A lone exposed phenylalanine lay among leucine, valine, alanine and threonine side chains at this site, on a largely helical surface edged with charged residues. The target was a KaiC-like domain-containing protein from Haloferax, and the binder was a 70-residue minibinder that met it with two helices.

Target sequence: MDRLGSEELQTVLVLDGGVSAPTGGLVNGSNVRLIALDFSPRGTETPTEWGRRLGFEPSALAVVTTDARSVDSFDAEMIQQVRSPADLTGIGVEATKLLDTWGEETAATPCVVLDSLTVLFQYTQLQPLYQFLHALTTRIANIGGYGIAFLDPLTQDQQTVRSIASLFDATAERTDGDEWQIRPR

Starting binder: SEEEERLLELLYIREFLQDAVESVAGADVETKKFMREFLEDMIKFHPDAKDIIEYFIKEVDKLIEEKEKQ

A model of the two together, with the target as the first chain:
Amino acid sequence: MDRLGSEELQTVLVLDGGVSAPTGGLVNGSNVRLIALDFSPRGTETPTEWGRRLGFEPSALAVVTTDARSVDSFDAEMIQQVRSPADLTGIGVEATKLLDTWGEETAATPCVVLDSLTVLFQYTQLQPLYQFLHALTTRIANIGGYGIAFLDPLTQDQQTVRSIASLFDATAERTDGDEWQIRPR
Amino acid sequence: SEEEERLLELLYIREFLQDAVESVAGADVETKKFMREFLEDMIKFHPDAKDIIEYFIKEVDKLIEEKEKQ
Repeated sequence: MDRLGSEELQTVLVLDGGVSAPTGGLVNGSNVRLIALDFSPRGTETPTEWGRRLGFEPSALAVVTTDARSVDSFDAEMIQQVRSPADLTGIGVEATKLLDTWGEETAATPCVVLDSLTVLFQYTQLQPLYQFLHALTTRIANIGGYGIAFLDPLTQDQQTVRSIASLFDATAERTDGDEWQIRPR
Repeated sequence: SEEEERLLELLYIREFLQDAVESVAGADVETKKFMREFLEDMIKFHPDAKDIIEYFIKEVDKLIEEKEKQ
């Protein structure tokens, strides 16, 4: 059982400034399908790259990106393109399509991974982003899926971090290397 | 077909907007008003879904009115 499932959590905000997306120990590829909303910084490990490293088969990976040609077609089952990280509606629509396809018609649990809010804050403001996340986490909760979003807490003031965190079941912070300290709300 | 893809796209816009409105059904009036603004801005990115988006703006307006009566 994935750690999120075993702790009875659906959505987690990961507060981490690391250059790799360390979802190891939160979910695994044996009973989860990963839906990556990939806006990771250039030069960092992308969600499809670390998903494959953590044992997700290509048939268990889907990606939403602004540059579909940057994704190796052998690394993901579905690759969806949006025009811009600023098009929160487009991102939400593509995530909803994938959640519908995988959340209700398969035995595996869908997990949306947003990598990262740190990057999205370069294109949009707190209020639109809050509303987008509110809609997304509500959908995830309704279908019994998982959601993970990454935010470097040092890039936003404390009130902004708390506002975003209020939409998630828990926060997670990296401790002792690759381990996670999870704090339920 | 192209028409089938267009209809499917509109279906998922509607589903996402339903999720958005549901997400604020229990929220305070200020949060509902921010959702209304979010929906209005969405028209810029999806002008051909304007009628659908305006339907959901009206749904948010109903939620605001109901909350203000409490």

The binder's first helix set Phe16 against that phenylalanine, the target's Phe132, and ran past the target's Lys97, Asp100 and Arg139. Its second helix also reached Phe132, through Phe38. Throughout, residues numbered above 70 belong to the target and the rest to the binder. All structures and binding effects here were computed, and it would take experiments to confirm them.

The first mutant, I13L, did essentially nothing to predicted binding relative to the starting design. Leucine rested against the target's Val93 as isoleucine had, although the binder's Phe16 lost touch with Thr89. Either aliphatic shape seemed to suit the valine, and Ile13 stayed.

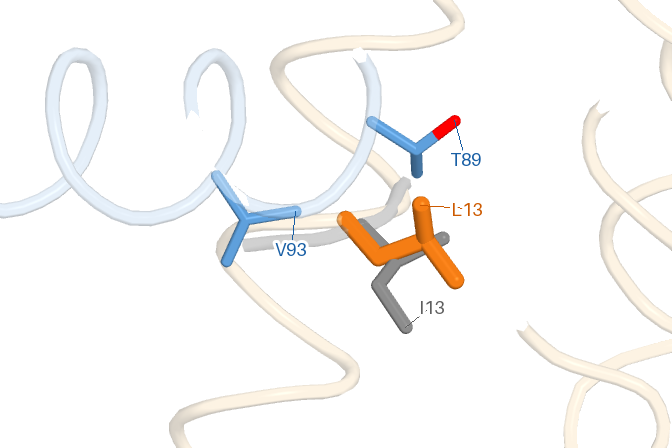
I13L beside Thr89 and Val93, with the old side chain gray, the new one orange and the target's residues blue. In every panel, a dashed line is a polar contact in that particular model; some don't hold up in repeat predictions, and the text doesn't count them.

Applied to the starting design, Y12W/E15R/F16W was neutral for computed binding. Trp12 kept the tyrosine's packing but gave up its hydrogen bond to the target's Asp100. Arg15 reversed the glutamate's electrostatics, pairing with Asp100 while facing a like charge in Arg139, its former partner. Trp16 added Val93 and Leu136 to the phenylalanine's contacts. Gains and losses may have cancelled, and none of the three was kept.

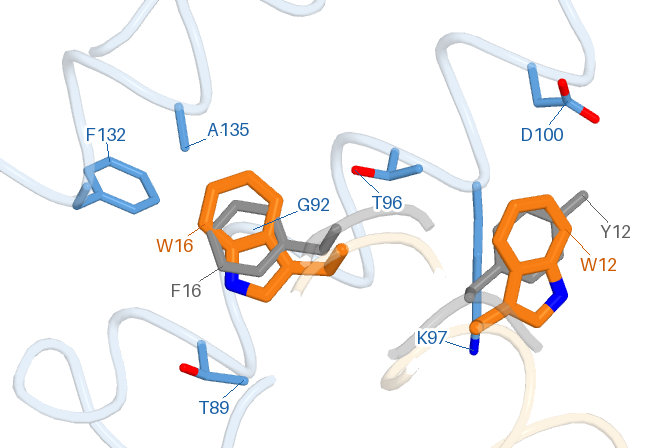
F16W and Y12W among the target's Gly92, Thr96, Lys97, Asp100, Phe132 and Ala135.

F16S was predicted to be a strongly affinity-reducing change. Phe16 had covered the target's Thr89, Gly92, Phe132 and Ala135, and with serine there the binder could not be placed reliably. Glycine and alanine leave room on a helical surface for a ring, and a small hydroxyl side chain presumably could not fill it.

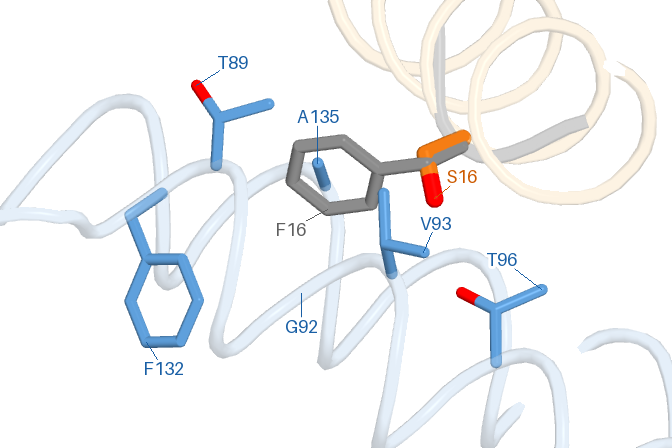
F16S laid onto the earlier pose, near the target's Thr89, Gly92, Phe132 and Ala135.

The verdict on M35T was reduced binding in the model. Methionine had lain against the target's Gln131, whereas threonine hydrogen-bonded to it, and the backbone hydrogen bond between the binder's Ser23 and His134 disappeared. A polar bond that competes with water may have been poor compensation for the longer side chain's packing.

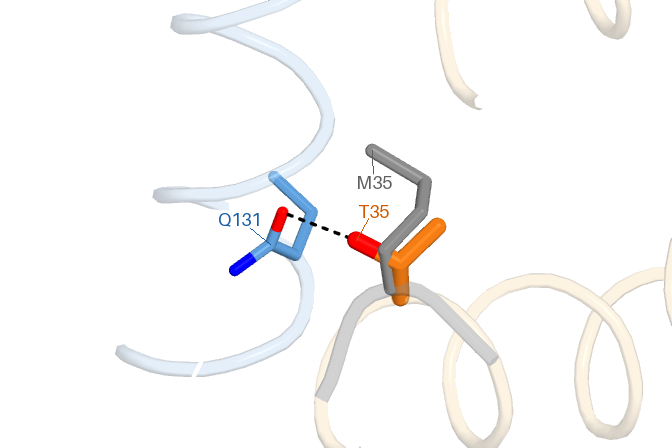
M35T next to the target's Gln131.

In the F38W mutant, the binder's predicted hold on the target was weaker. Tryptophan touched the same target residues as phenylalanine, namely Leu88, Pro128, Gln131 and Phe132, so the contacts alone did not explain the loss. The larger ring may simply have fitted less comfortably.

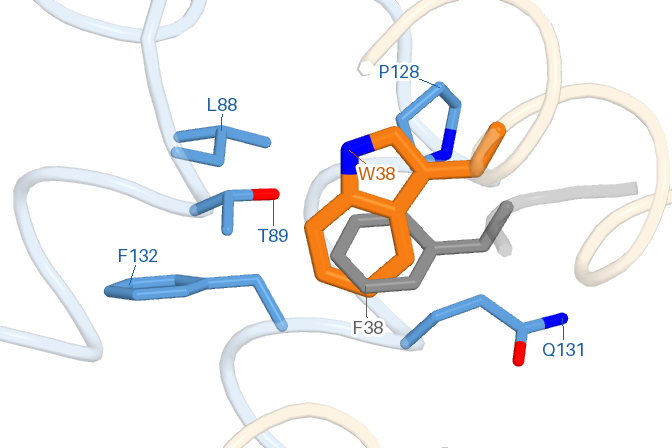
F38W among the target's Leu88, Thr89, Pro128, Gln131 and Phe132.

What M42A did to predicted binding was to improve it greatly, and this mutant became the best design so far. Alanine still touched the target's Thr89, as methionine had. Elsewhere Phe16 gained Val93 and His46 settled against Asp87, while Ser23 lost its contact with Thr138 and its backbone hydrogen bond to His134. Removing bulk probably let the binder seat better around Thr89, and that hydrogen bond was evidently not indispensable.

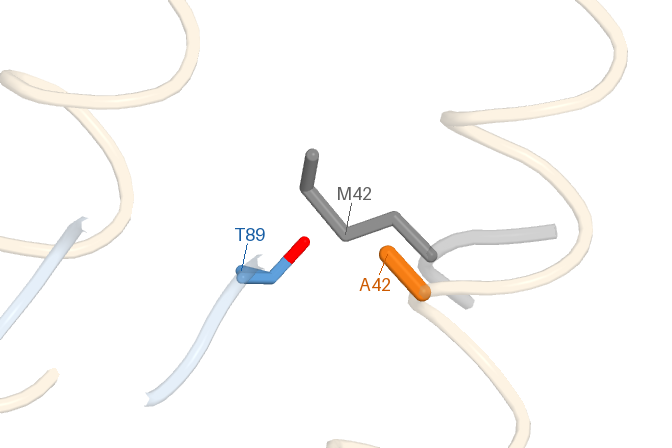
M42A opposite the target's Thr89.

Applied to the new Ala42 design, E9N left expected binding about where it was. Glu9 had formed a salt bridge with the target's Lys97 but also sat near the negative Glu94. Asparagine shed both charge interactions and hydrogen-bonded to Lys97, apparently an even trade, so Glu9 remained.

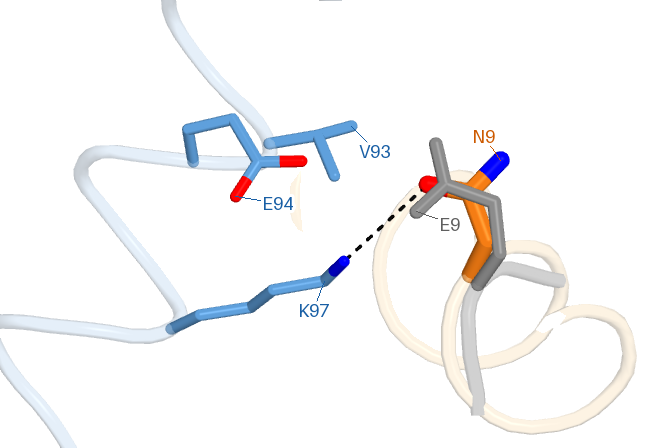
E9N near the target's Val93, Glu94 and Lys97.

For the modelled complex, A42L was a severely affinity-reducing substitution. Where alanine had fitted against the target's Thr89, leucine gave no dependable placement of the binder. Taken with the earlier methionine, this suggested a tight space, with branched leucine perhaps less able than flexible methionine to bend out of the way.

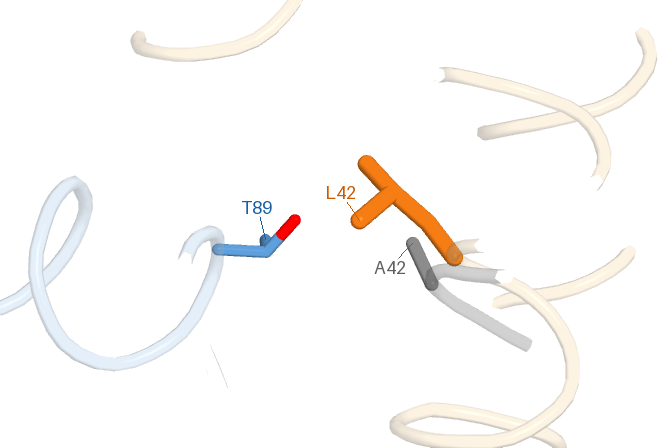
A42L beside the target's Thr89.

The computed verdict on Y12F/L17E/M35E was greatly reduced binding. Phe12 lost the tyrosine's hydrogen bond and packing with the target's Asp100. Glu17 hydrogen-bonded to Thr89, which leucine had only grazed, and Glu35 kept little of methionine's contact with Gln131. Phe16 also slipped off Val93. Putting carboxylates in place of two hydrophobic side chains could have been costly, but no single substitution could be blamed.

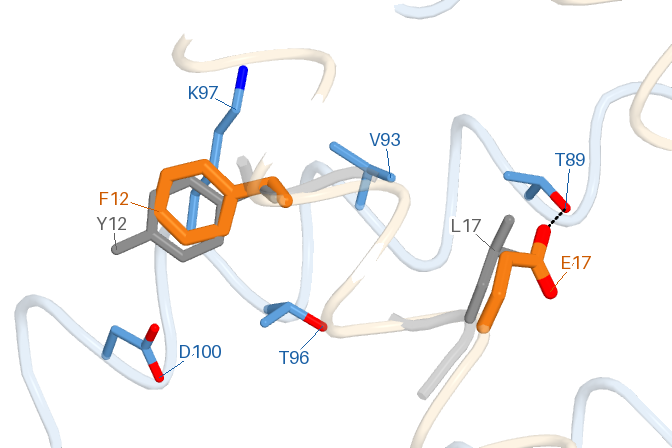
Y12F and L17E with the target's Thr89, Val93, Thr96, Lys97 and Asp100.

With F16E, the binder's modelled grip was far weaker. The ring's contacts across the target's Thr89, Gly92, Val93, Phe132 and Ala135 were gone, and the binder adopted a different pose that left Glu16 near the like charge of Asp87. The largely nonpolar patch presumably offered nothing to repay the burial of a carboxylate.

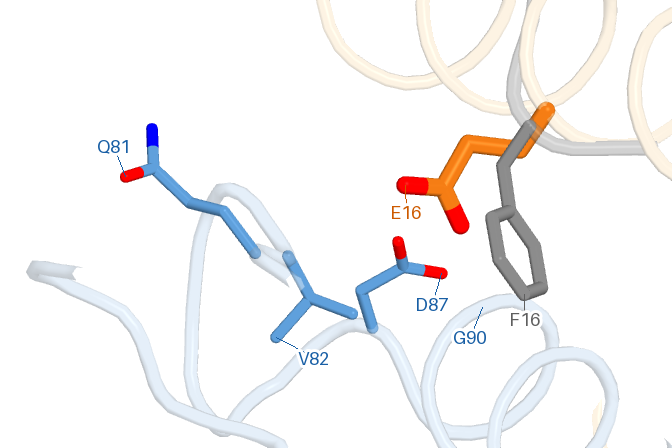
F16E with the old binder laid onto the new pose, near the target's Gln81, Val82, Asp87 and Gly90.

Relative to the best design so far, F34N made almost no difference to predicted binding. Phenylalanine had leaned on the target's Gln127, while asparagine only brushed Gln127 and Gln131. A ring seemed to contribute little at this polar edge, but the substitution was not carried forward.

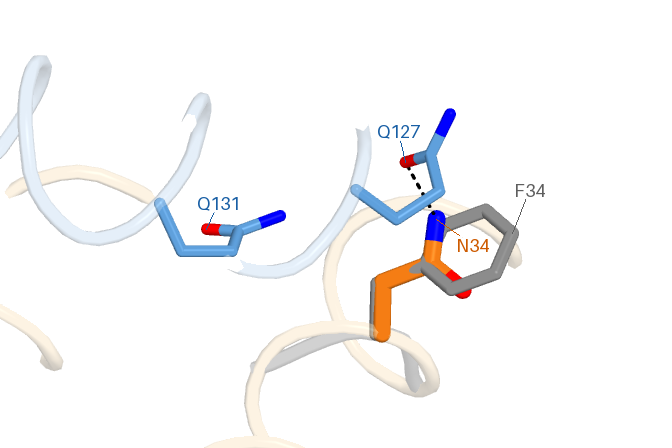
F34N beside the target's Gln127 and Gln131.

Added to the Ala42 design, S23A favored binding in the prediction and was kept. Both serine and alanine lay against the target's His134, so no new contact accounted for the gain. Alanine's greater helix propensity, or the removal of a hydroxyl that would otherwise have to shed water, might have been responsible.

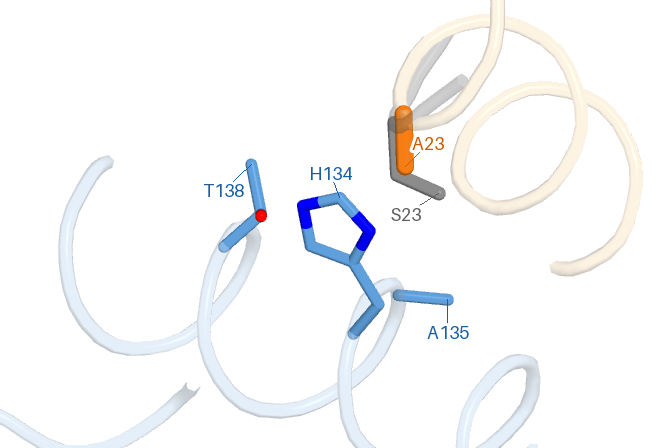
S23A near the target's His134, Ala135 and Thr138.

On this S23A/M42A background, D19S was computed to lower affinity. Asp19 had made a salt bridge with the target's Arg139, whereas serine scarcely reached either Arg139 or Ala135. Loss of the charge pair was the likeliest reason.

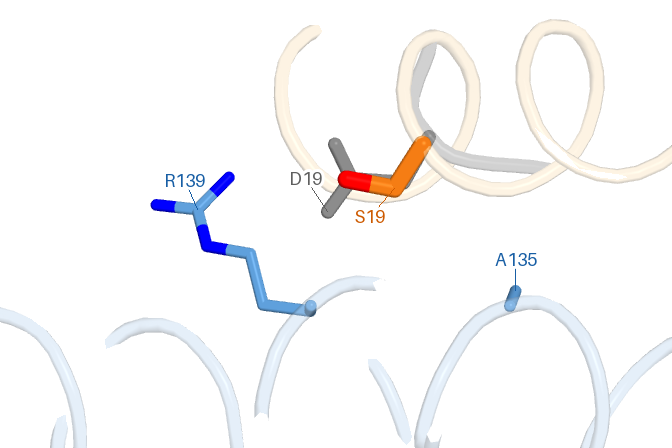
D19S beside the target's Ala135 and Arg139.

The verdict on E9F/D19S/F34N was improved predicted binding, and all three substitutions entered the best design so far. Phe9 exchanged the glutamate's attraction to the target's Lys97 and repulsion from Glu94 for packing against Val93. Ser19 lost the salt bridge but rested against Arg139. Asn34 replaced the ring's contact with Gln127 by a hydrogen bond and also met Gln131. Elsewhere Ile13 gained Thr89 as Phe16 lost it, and the binder's Glu22 reached Thr138 and hydrogen-bonded to Asn142.

Since D19S alone had been unfavorable and F34N neutral, Phe9 was a tempting explanation. It was never tested alone, however, and both its companions made different contacts here, so the credit belonged to the combination.

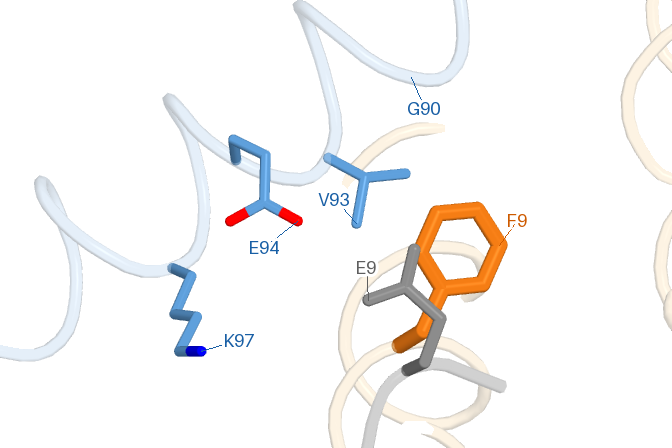
E9F among the target's Gly90, Val93, Glu94 and Lys97.

In the F16N mutant, the binder's expected hold was much weaker. Phenylalanine had spanned the target's Gly92, Val93, Phe132 and Ala135, and asparagine yielded no trustworthy pose. As with serine and glutamate, a polar side chain seemed unable to stand in for the ring.

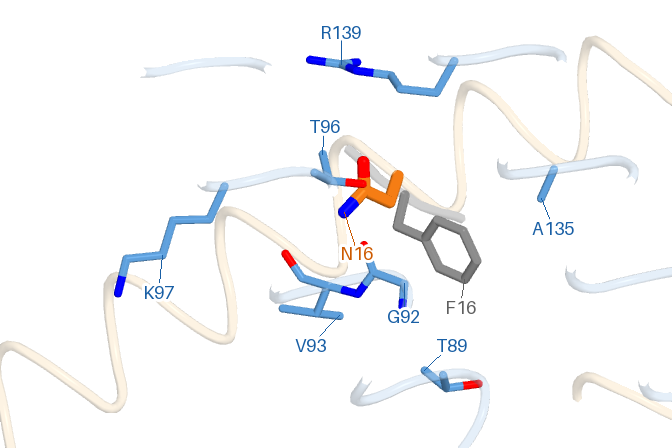
F16N laid onto the earlier pose, near the target's Thr89, Gly92, Val93 and Ala135.

What F16H/S19Y/N34Y did to computed binding was to reduce it sharply. The complex was too uncertain to show what replaced the packing of Phe16, the contact of Ser19 with the target's Arg139, or the hydrogen bond from Asn34 to Gln127. Histidine is aromatic but smaller and more polar than phenylalanine, which fitted the pattern at position 16, though either tyrosine could have contributed.

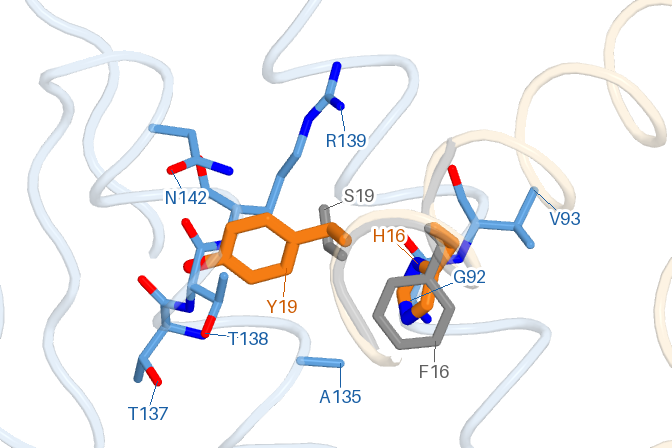
F16H and S19Y laid onto the earlier pose, with the target's Gly92, Val93, Ala135, Thr138, Arg139 and Asn142.

Applied to the best design so far, E15K/F38L/A42L strongly disfavored predicted binding. No convincing pose emerged, so only the old contacts offered guidance. Lysine put a positive charge where Glu15 had paired with the target's Arg139, Leu38 removed the ring that had lain against Leu88, Pro128, Gln131 and Phe132, and Leu42 restored bulk opposite Thr89. A42L had been very damaging alone and might have sufficed, leaving the cost of the other two unknown.

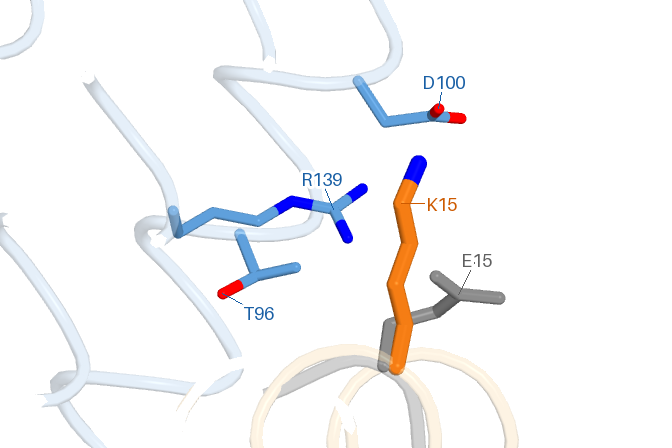
E15K laid onto the earlier pose, near the target's Thr96, Asp100 and Arg139.

I13R came out of the calculation as a strongly affinity-reducing change. Isoleucine had touched the target's Thr89 and Val93, while arginine kept only Val93. Phe16 regained Thr89, and Glu22 lost its packing against Thr138. Because leucine had been tolerated earlier, the likely difficulty was a long, charged side chain in a spot suited to a compact hydrophobic one.

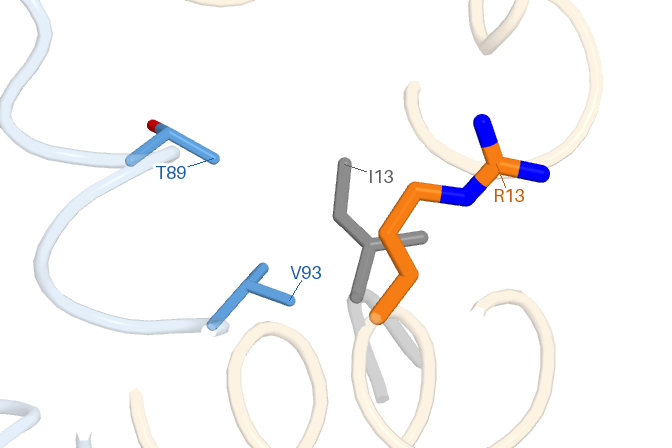
I13R beside the target's Thr89 and Val93.

The best design overall therefore carried E9F/D19S/S23A/F34N/M42A. It was predicted to bind far better than the starting design, and its interface was modelled with confidence.

Final binder: SEEEERLLFLLYIREFLQSAVEAVAGADVETKKNMREFLEDAIKFHPDAKDIIEYFIKEVDKLIEEKEKQ

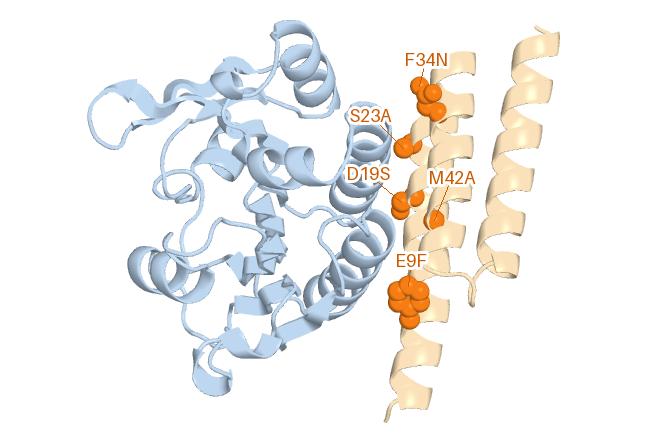
The whole final complex, with the target pale blue, the binder pale orange and the side chains that differ from the start as orange spheres.

Taken together, the predictions favored a binder with a large hydrophobic ring at position 16, covering the target's Gly92, Val93, Phe132 and Ala135. Phenylalanine served, and tryptophan was tolerated within one combination. Around it they favored an aliphatic side chain at 13 against Val93, phenylalanine over tryptophan at 38 against Leu88, Pro128 and Phe132, and methionine at 35 against Gln131. Small side chains mattered too, with alanine preferred at 23 beside His134 and especially at 42 opposite Thr89.

Toward the edges, the predictions allowed more variety. The favored design retained Tyr12 bonded to the target's Asp100 and Glu15 paired with Arg139, along with the untested Phe45 and His46 near Asp87. Phe9, Ser19 and Asn34 were favored as a set, while aspartate was better than serine at 19 without those partners. What the predictions argued against most strongly was a polar or charged side chain at 16, arginine at 13, and bulk at 42.